User: What is the target, and where does the binder sit on it?

Target sequence: MSQNEFINKNVDEIADNKELEFPLNIAMASAWILGNFKGINLKVLDMRKTTSLADYFVLASATNSAMANAMSDEIGKQMKRKGQTIVSKEGLHQSTDWILIDAGDIIVHIFDESSREAYDIDNLWSVPSVDIPNEYYYSDEAESTSGDEKGYF

Starting binder: SEAEKKEDARLGKIYGAFLRVLQPRKEPIGELDDEAKHQRLKAKYRERAAGLLARVQAQAKKNPDFNKLANQVKALIAEIDGVISAHARRQ

The predicted pose of the binder on its target:
């Protein structure tokens, strides 16, 4: 199974899961993508009960800019494939501490580790987080069971 | 007061980034063929900008420097509500 087929399959399993009501399905699929690209400290914040920018925020930290850009590029590719419009992006194409992707109903935030703490978007609103399954995080075991190709950074 | 200045700088960067990512709303809304999808996205974009305005206005009560940012968010809301109508009023 190619890396693209592996990612598409896993995204589809989450995004097409009828038990995850739109747009939570898209937020959770985004979290899976970020974890597959070795993102850490994943969070999905439920913003629906606030006067907020989106229904959900999806947060991840990246350990380097190449990883952050790869995460951002794959989010964009998968949103397009699933029929979600990327409205705008902020922080791309520079050595930046914060990438922000507005995907209509959700906003994805990718930080370097120090900026994750400094900006503290995690706590800017008092909102609950959605539980993230442990299997969303990258692991050596998941790599070996997913076939020949997996995004490693 | 130093803690307050650091918090204001932090919030200024955050709200500025949110405003910048929300700015270009005209093109995606205007290109949709499905009227129901168009209206849903338009309402959602307005709701998002209104949420940002509320937070910036709350901060402006503490620090008037945020009034410039609040005015920029109000301009975004006007654009979302109807660019042609707002443009016609300015002429």
């Amino acid at each position: 199974m190619s890396q693209n087929e592996f990612i598409n399959k896993n995204v589809d399993e989450i995004a097409d899961n009828k038990e995850l009501e739109f747009p939570l399905n898209i937020a959770m699929a985004s979290a899976w993508i970020l974890g597959n690209f070795k993102g850490i400290n994943l969070k999905v914040l439920d913003m629906r009960k606030t006067t907020s920018l989106a229904d959900y925020f999806v947060l991840a930290s990246a350990t380097n800019s190449a990883m952050a850009n790869a995460m951002s590029d794959e989010i964009g590719k998968q949103m397009k494939r699933k029929g979600q419009t990327i409205v705008s992006k902020e922080g791309l194409h520079q050595s930046t501490d914060w990438i922000l992707i507005d995907a209509g109903d959700i906003i994805v935030h990718i930080f370097d580790e120090s900026s994750r703490e400094a900006y503290d978007i995690d706590n800017l609103w008092s909102v609950p987080s959605v539980d993230i399954p442990n299997e969303y995080y990258y692991s050596d075991e998941a790599e070996s069971t997913s076939g020949d190709e997996k995004g490693y950074f | 007061s130093e803690a307050e200045k650091k918090e204001d700088a932090r919030l200024g960067k955050i709200y500025g980034a949110f405003l910048r990512v929300l700015q270009p709303r005209k093109e995606p809304i205007g290109e949709l063929d499905d009227e129901a999808k168009h209206q849903r996205l338009k309402a959602k974009y307005r709701e998002r900008a209104a949420g940002l305005l509320a937070r910036v206005q709350a901060q402006a009560k503490k620090n008037p420097d945020f009034n410039k940012l609040a005015n920029q968010v109000k301009a975004l809301i006007a654009e979302i509500d109807g660019v042609i109508s707002a443009h016609a009023r300015r002429q």

Reply: The target is the bacterial ribosomal silencing factor RsfS. The site spans strands, loops and a little helix, with hydrophobic residues such as L53, W98 and W125 alongside acidic ones such as D55 and D102. The 91-residue minibinder meets it with helices 1 and 2. All structures and binding changes here are computed, not measured. Each round edits the best design so far, called the reference.

User: Do K44E and G51F together favour binding or disfavour it?

Reply: They strongly disfavour it in the prediction. Both lie in helix 2, where K44 forms a salt bridge with target D55 and G51 grazes target T51 and S52. The variant has no reliable pose. Glutamate may repel the aspartate, and phenylalanine may not fit where glycine does, but the effects cannot be separated.

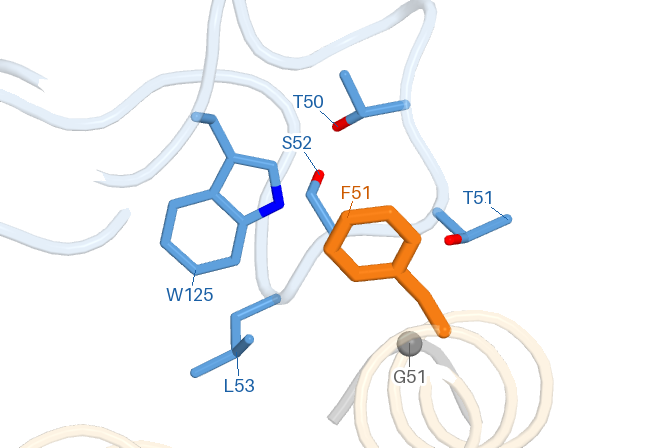
G51F is overlaid on the reference pose near target T51, S52 and L53, with the old side chain gray, the new one orange and target residues blue. Throughout, dashed lines are the polar contacts of just the one model drawn; the text follows the consensus of the predictions, so the two can differ.

User: Would the binder bind better or worse after R10I and R25T?

Reply: Far worse, the prediction says. In helix 1, R10 lies against target Y119 and hydrogen-bonds to its backbone, while R25 only brushes target V87 and S88. The variant cannot be placed with confidence. Isoleucine's side chain cannot donate that hydrogen bond, a plausible cost, though R25T may contribute.

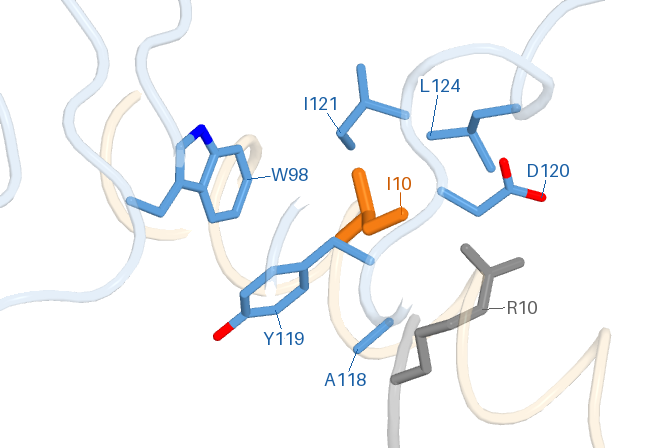
R10I is overlaid on the reference pose near target A118, Y119 and D120.

User: I only have budget for variants that improve binding. Does R10T with F18A qualify?

Reply: It doesn't; predicted binding drops sharply, and no dependable pose remains. Binder F18, on helix 1, nestles among target L53, F57, W98, L100, H109, L124 and W125. Alanine would probably leave that pocket largely empty, while threonine at binder position 10 may fall short of target Y119.

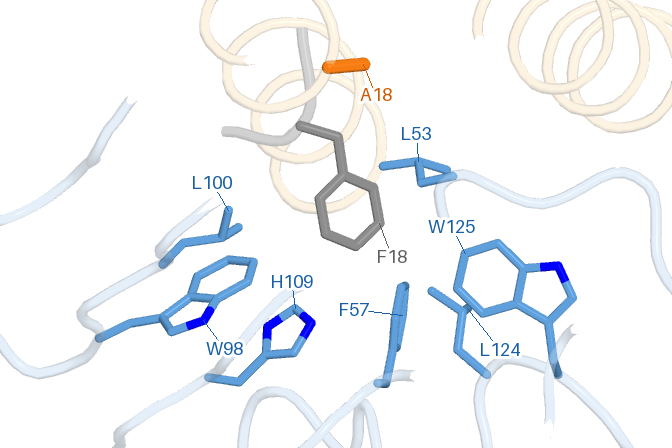
F18A is overlaid on the reference pose among target L53, F57, W98 and W125.

User: If the variant with L11F and L52M were made, would it lose grip on the target?

Reply: Yes, its grip is expected to loosen greatly. L11 in helix 1 just reaches target L124, and L52 in helix 2 just reaches target L53. These faint contacts do not explain so large a loss, and the variant offers no trustworthy pose to inspect.

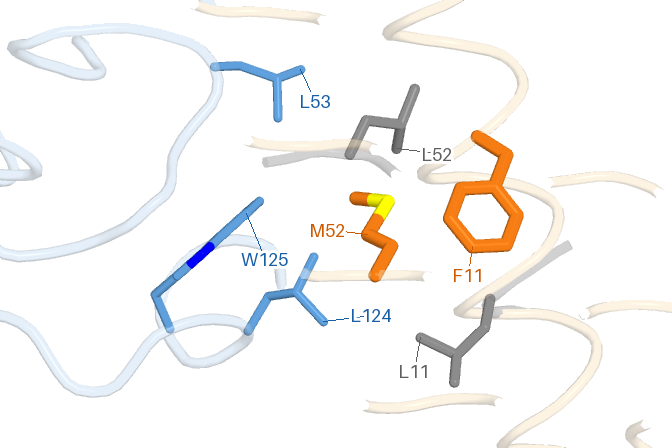
L11F and L52M are overlaid on the reference pose near target L53, L124 and W125.

User: Does R10E alone favour binding or disfavour it?

Reply: It heavily disfavours predicted binding, leaving the binder's placement uncertain. This single edit shows that position 10 matters in itself. Glutamate cannot replace arginine as a hydrogen-bond donor to the backbone of target Y119, and nearby target D120 may repel it.

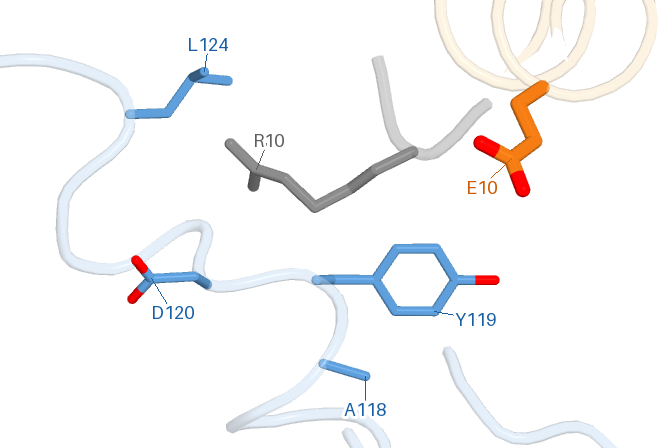
R10E is overlaid on the reference pose beside target Y119 and D120.

User: Would binding be better or worse after I14F and V21S?

Reply: Much worse, as modelled, with no convincing pose. On helix 1, I14 fits against target W98, Y119 and I121, and V21 against target E90, L100 and D102. A rigid ring may crowd the first spot, and small, polar serine may underfill the second. Either edit could be responsible.

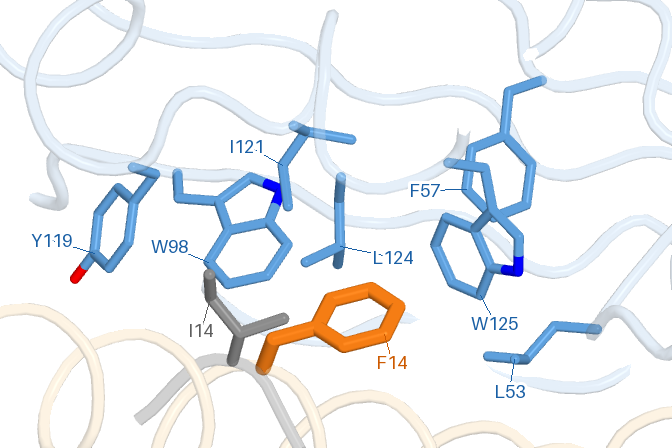
I14F is overlaid on the reference pose among target W98, Y119 and I121.

User: Does R10N earn a place in my budget?

Reply: It doesn't; computed binding falls steeply, and the pose is unresolved. Asparagine can donate hydrogen bonds, but it is neutral and much shorter than arginine. The contact with target Y119 therefore seems to need reach or positive charge as well as polarity.

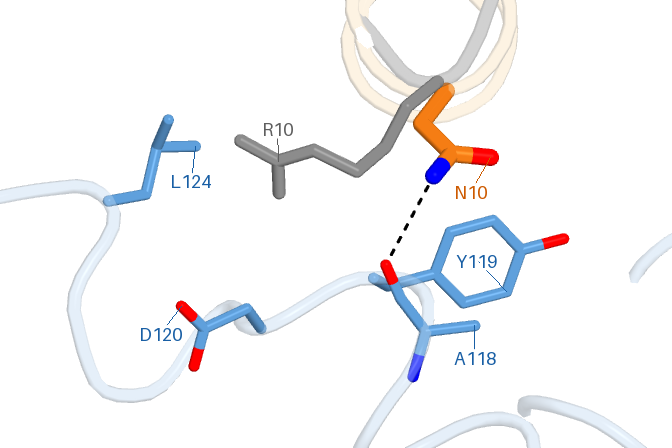
R10N is shown with target A118, Y119, D120 and L124.

User: Would the binder lose grip with L11F alone?

Reply: Yes, its modelled grip loosens greatly, even without L52M. The light touch of binder L11 on target L124 gives little explanation, and again no pose is reliable. Perhaps the larger ring disturbs how helix 1 sits.

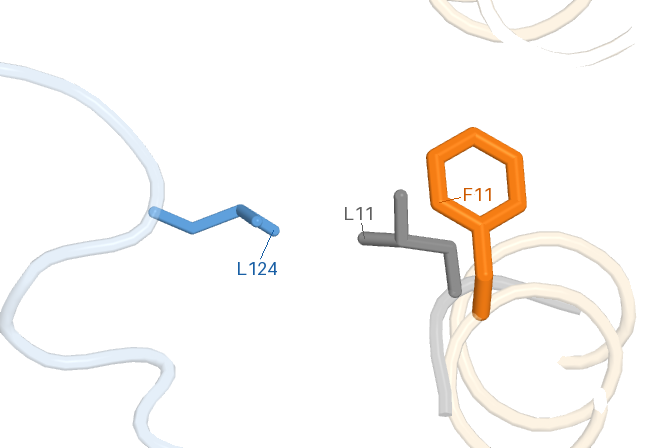
L11F is shown beside target L124.

User: Do Y45F and R48E favour binding or disfavour it?

Reply: They are predicted to disfavour it severely. In helix 2, Y45 rests on target V87, while R48 lies against target L53 and A54 and hydrogen-bonds to the backbones of L53 and G104. Reversing a charge beside acidic loops looks more disruptive than removing a hydroxyl, but without a credible pose or separate edits, that remains an inference.

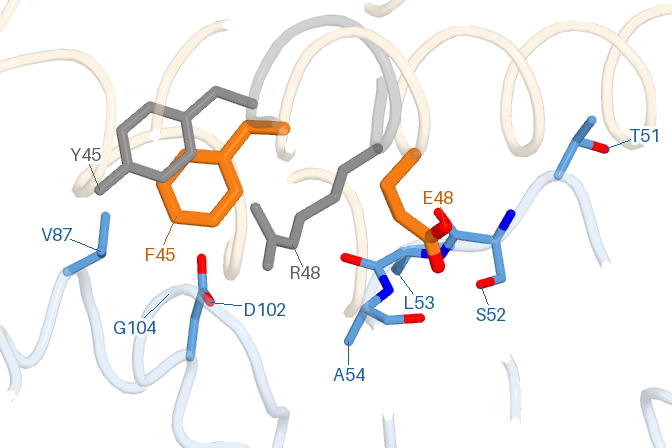
R48E and Y45F are overlaid on the reference pose near target L53, V87 and G104.

User: Would the binder do better or worse with P24R and R25K?

Reply: Better, according to the prediction, and this becomes the reference. In helix 1, P24 has no lasting target contact, whereas R24 meets target S88 and forms a salt bridge with E90. Binder K25 pairs with target D102, where the old arginine only skims V87 and S88.

Elsewhere, binder R48 gains a hydrogen bond to the target S52 backbone and a salt bridge with D55, while binder F18 loses target L100. Better charge pairing is a likely reason, and removing proline may also help the helix, but neither edit can take sole credit.

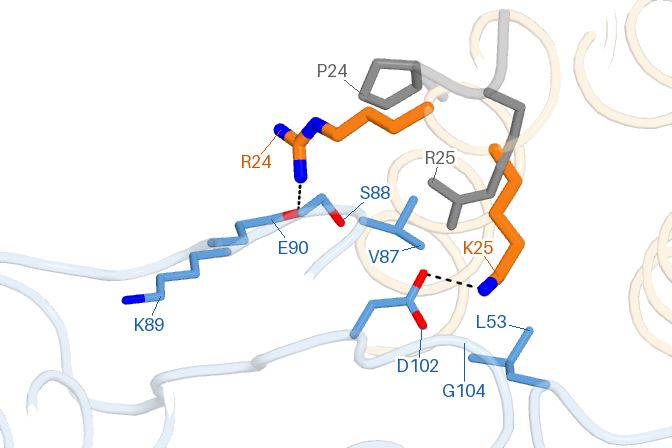
P24R and R25K are shown with target S88, E90 and D102.

User: Does Q23E with K25R qualify for my budget?

Reply: It qualifies; predicted binding goes up, and both edits enter the reference. Position 23 in helix 1 makes no persistent target contact before or after. The restored R25 keeps the salt bridge with target D102, lies against G104, and hydrogen-bonds to the backbones of L53 and G104. Binder F18 also picks up target F57.

Arginine's branched tip can serve several partners at once, which may explain the gain, though Q23E is not tested alone. The starting R25 lacks these bonds, so its surroundings seem to matter.

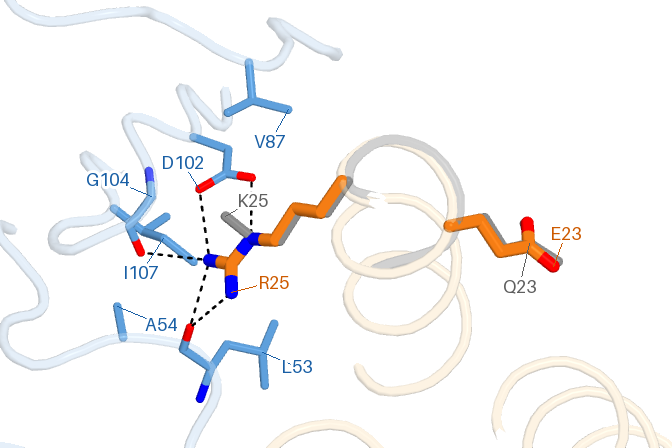
K25R and Q23E are shown with target L53, D102 and G104.

User: Would a variant with R25F and K44Y lose grip?

Reply: Yes, a great deal in the prediction, with no secure pose. In the reference, binder R25 pairs with target D102, and binder K44 now pairs with target D105. Neutral aromatic rings can keep neither salt bridge, and phenylalanine also gives up arginine's hydrogen bonds, so this acidic patch is probably poorly matched.

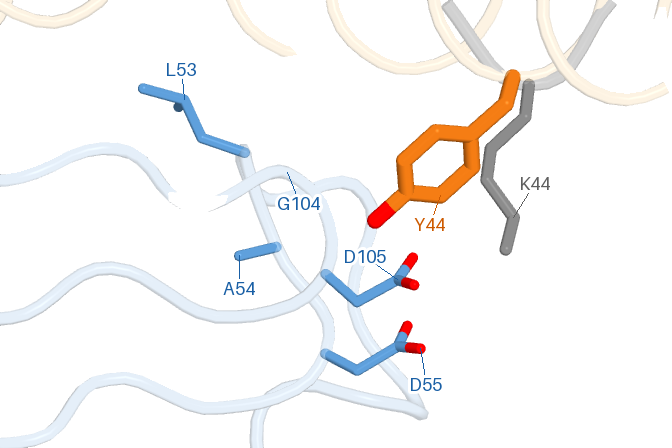
K44Y is overlaid on the reference pose near target D55, G104 and D105.

User: Do R10I and I14L favour binding or disfavour it?

Reply: They disfavour it by a wide computed margin. Binder I10 touches target A118 and Y119 but lacks the hydrogen bonds R10 now makes to the backbones of target Y119 and D120. Binder L14 keeps target W98 and Y119 but loses I121. Meanwhile, binder F18 trades target F57 for I121, and binder R55 adds packing against target L124. The new packing apparently cannot make up for the losses, though each edit's share is unknown.

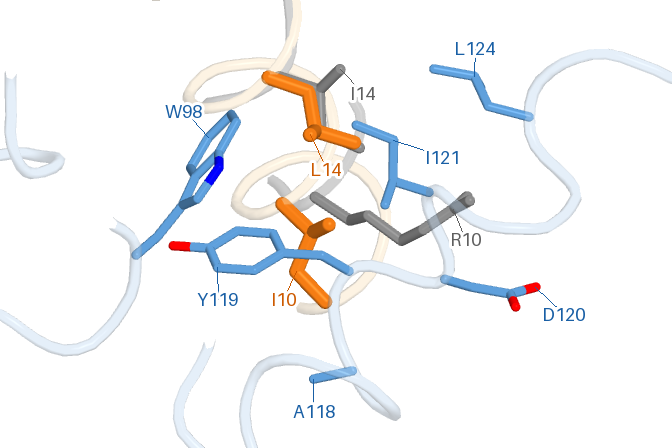
I14L and R10I are shown with target W98, Y119, D120 and I121.

User: Would binding be better or worse after P28Y?

Reply: Better, as predicted, and the edit joins the reference. On helix 1, P28 hardly reaches target V87, whereas tyrosine lies against both T85 and V87. Its broad ring plausibly covers surface that proline leaves open. Binder I14 also gains target L124, while binder R48 stops packing against target S52.

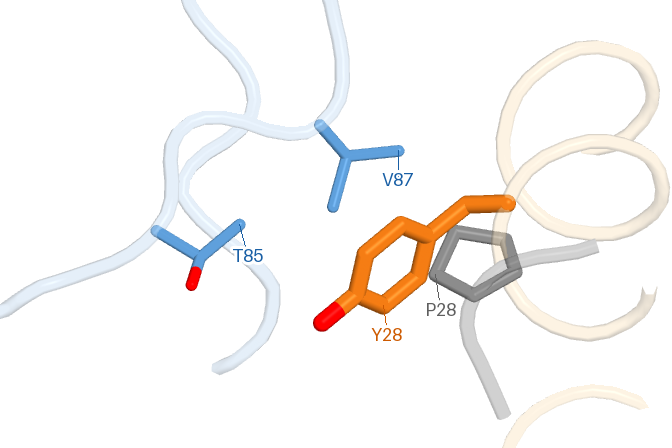
P28Y is shown beside target T85 and V87.

User: Is R55F worth my budget?

Reply: It isn't; predicted binding is about flat, so the reference stays. R55 in helix 2 leans on target W125 and hydrogen-bonds to the backbone of L124. Phenylalanine keeps only the packing. Either that bond adds little or the ring compensates for it.

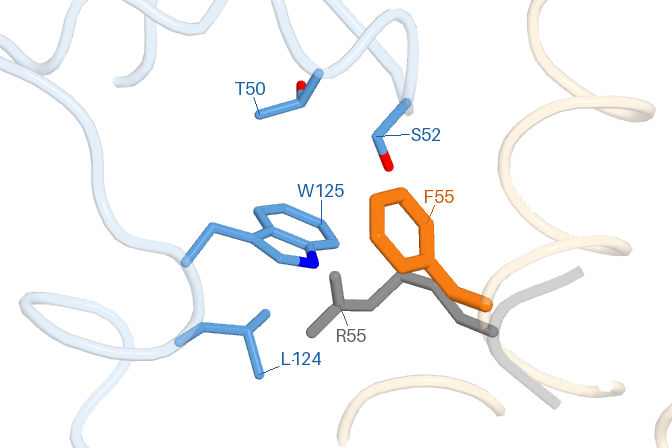
R55F is shown with target L124 and W125.

User: Would the binder lose grip with F18I and K44Y?

Reply: Yes, its grip is expected to loosen. Binder I18 retains target L53 and W125 but loses F57, W98 and L124. Binder Y44 gives up the salt bridge with target D105 and merely grazes L53, A54 and D55.

Neighbours shift too: binder I14 loses target W98, and binder R48 loses target A54 and its hydrogen bond to L53. New contacts, from binder A17 to target L92 and binder R48 to target T50, seem not to compensate. An underfilled pocket and a missing charge pair could both contribute.

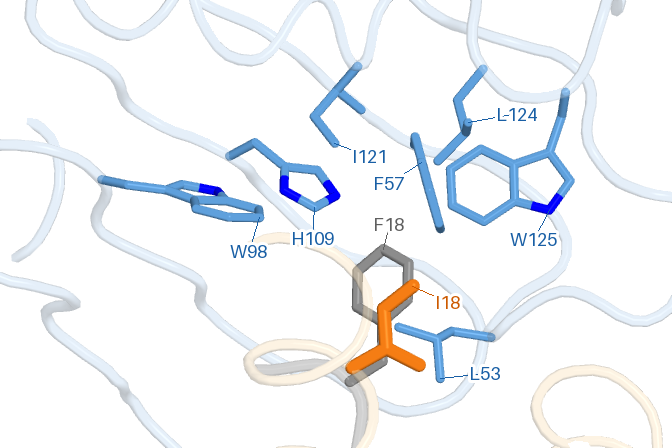
F18I is shown among target L53, F57, W98, L124 and W125.

User: Does R55M favour binding or disfavour it?

Reply: Neither, it seems from the prediction, and the reference is kept. Methionine still rests on target W125 without the hydrogen bond to L124, and binder R20 loses a salt bridge with target E90. Together with R55F, this suggests that a sizeable side chain against the tryptophan is enough here.

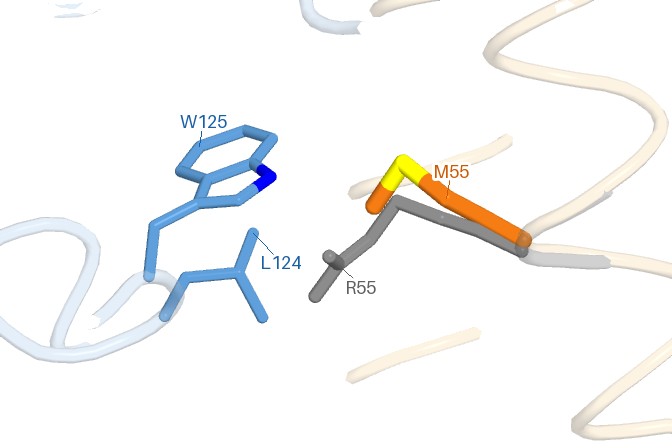
R55M is shown beside target L124 and W125.

User: Which design is best overall?

Reply: The one carrying Q23E, P24R and P28Y, with position 25 back at arginine. It is predicted to bind far better than the start, with a confidently modelled interface.

Final binder: SEAEKKEDARLGKIYGAFLRVLERRKEYIGELDDEAKHQRLKAKYRERAAGLLARVQAQAKKNPDFNKLANQVKALIAEIDGVISAHARRQ

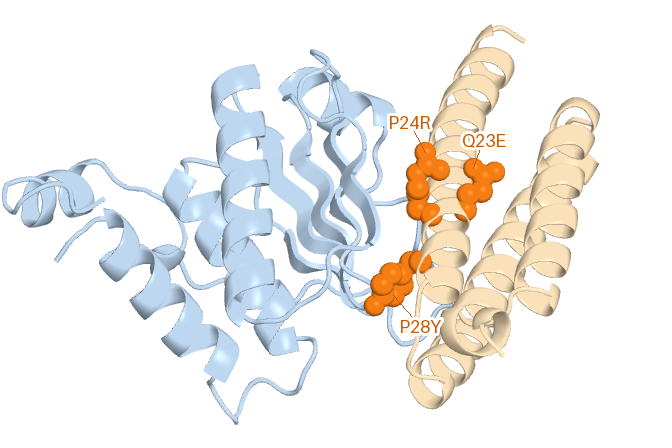
The final complex is shown with the target pale blue, the binder pale orange and side chains that differ from the start as orange spheres.

User: What does this target want from a binder?

Reply: The predictions favour a hydrophobic centre flanked by positive charges. Binder I14, F18 and V21 cover the target patch around L53 and W98, with an aromatic ring at 18 reaching more of it than isoleucine. Arginine at binder position 10, bonding to the backbones of target Y119 and D120, has direct support from single edits.

On the acidic side, binder R20, R25, R48 and K44 pair with target E90, D102, D55 and D105 respectively, though none is tested alone. Binder R24 ends up against target S88, and tyrosine at 28 extends the interface over target T85 and V87. Binder position 55 accepts arginine, phenylalanine or methionine.

The predictions argue against replacing binder R10 or putting phenylalanine at 11. Less certainly, since the edits come in pairs, they also discourage shrinking F18 or V21, reshaping I14, and removing the positive charges at 25, 44 and 48.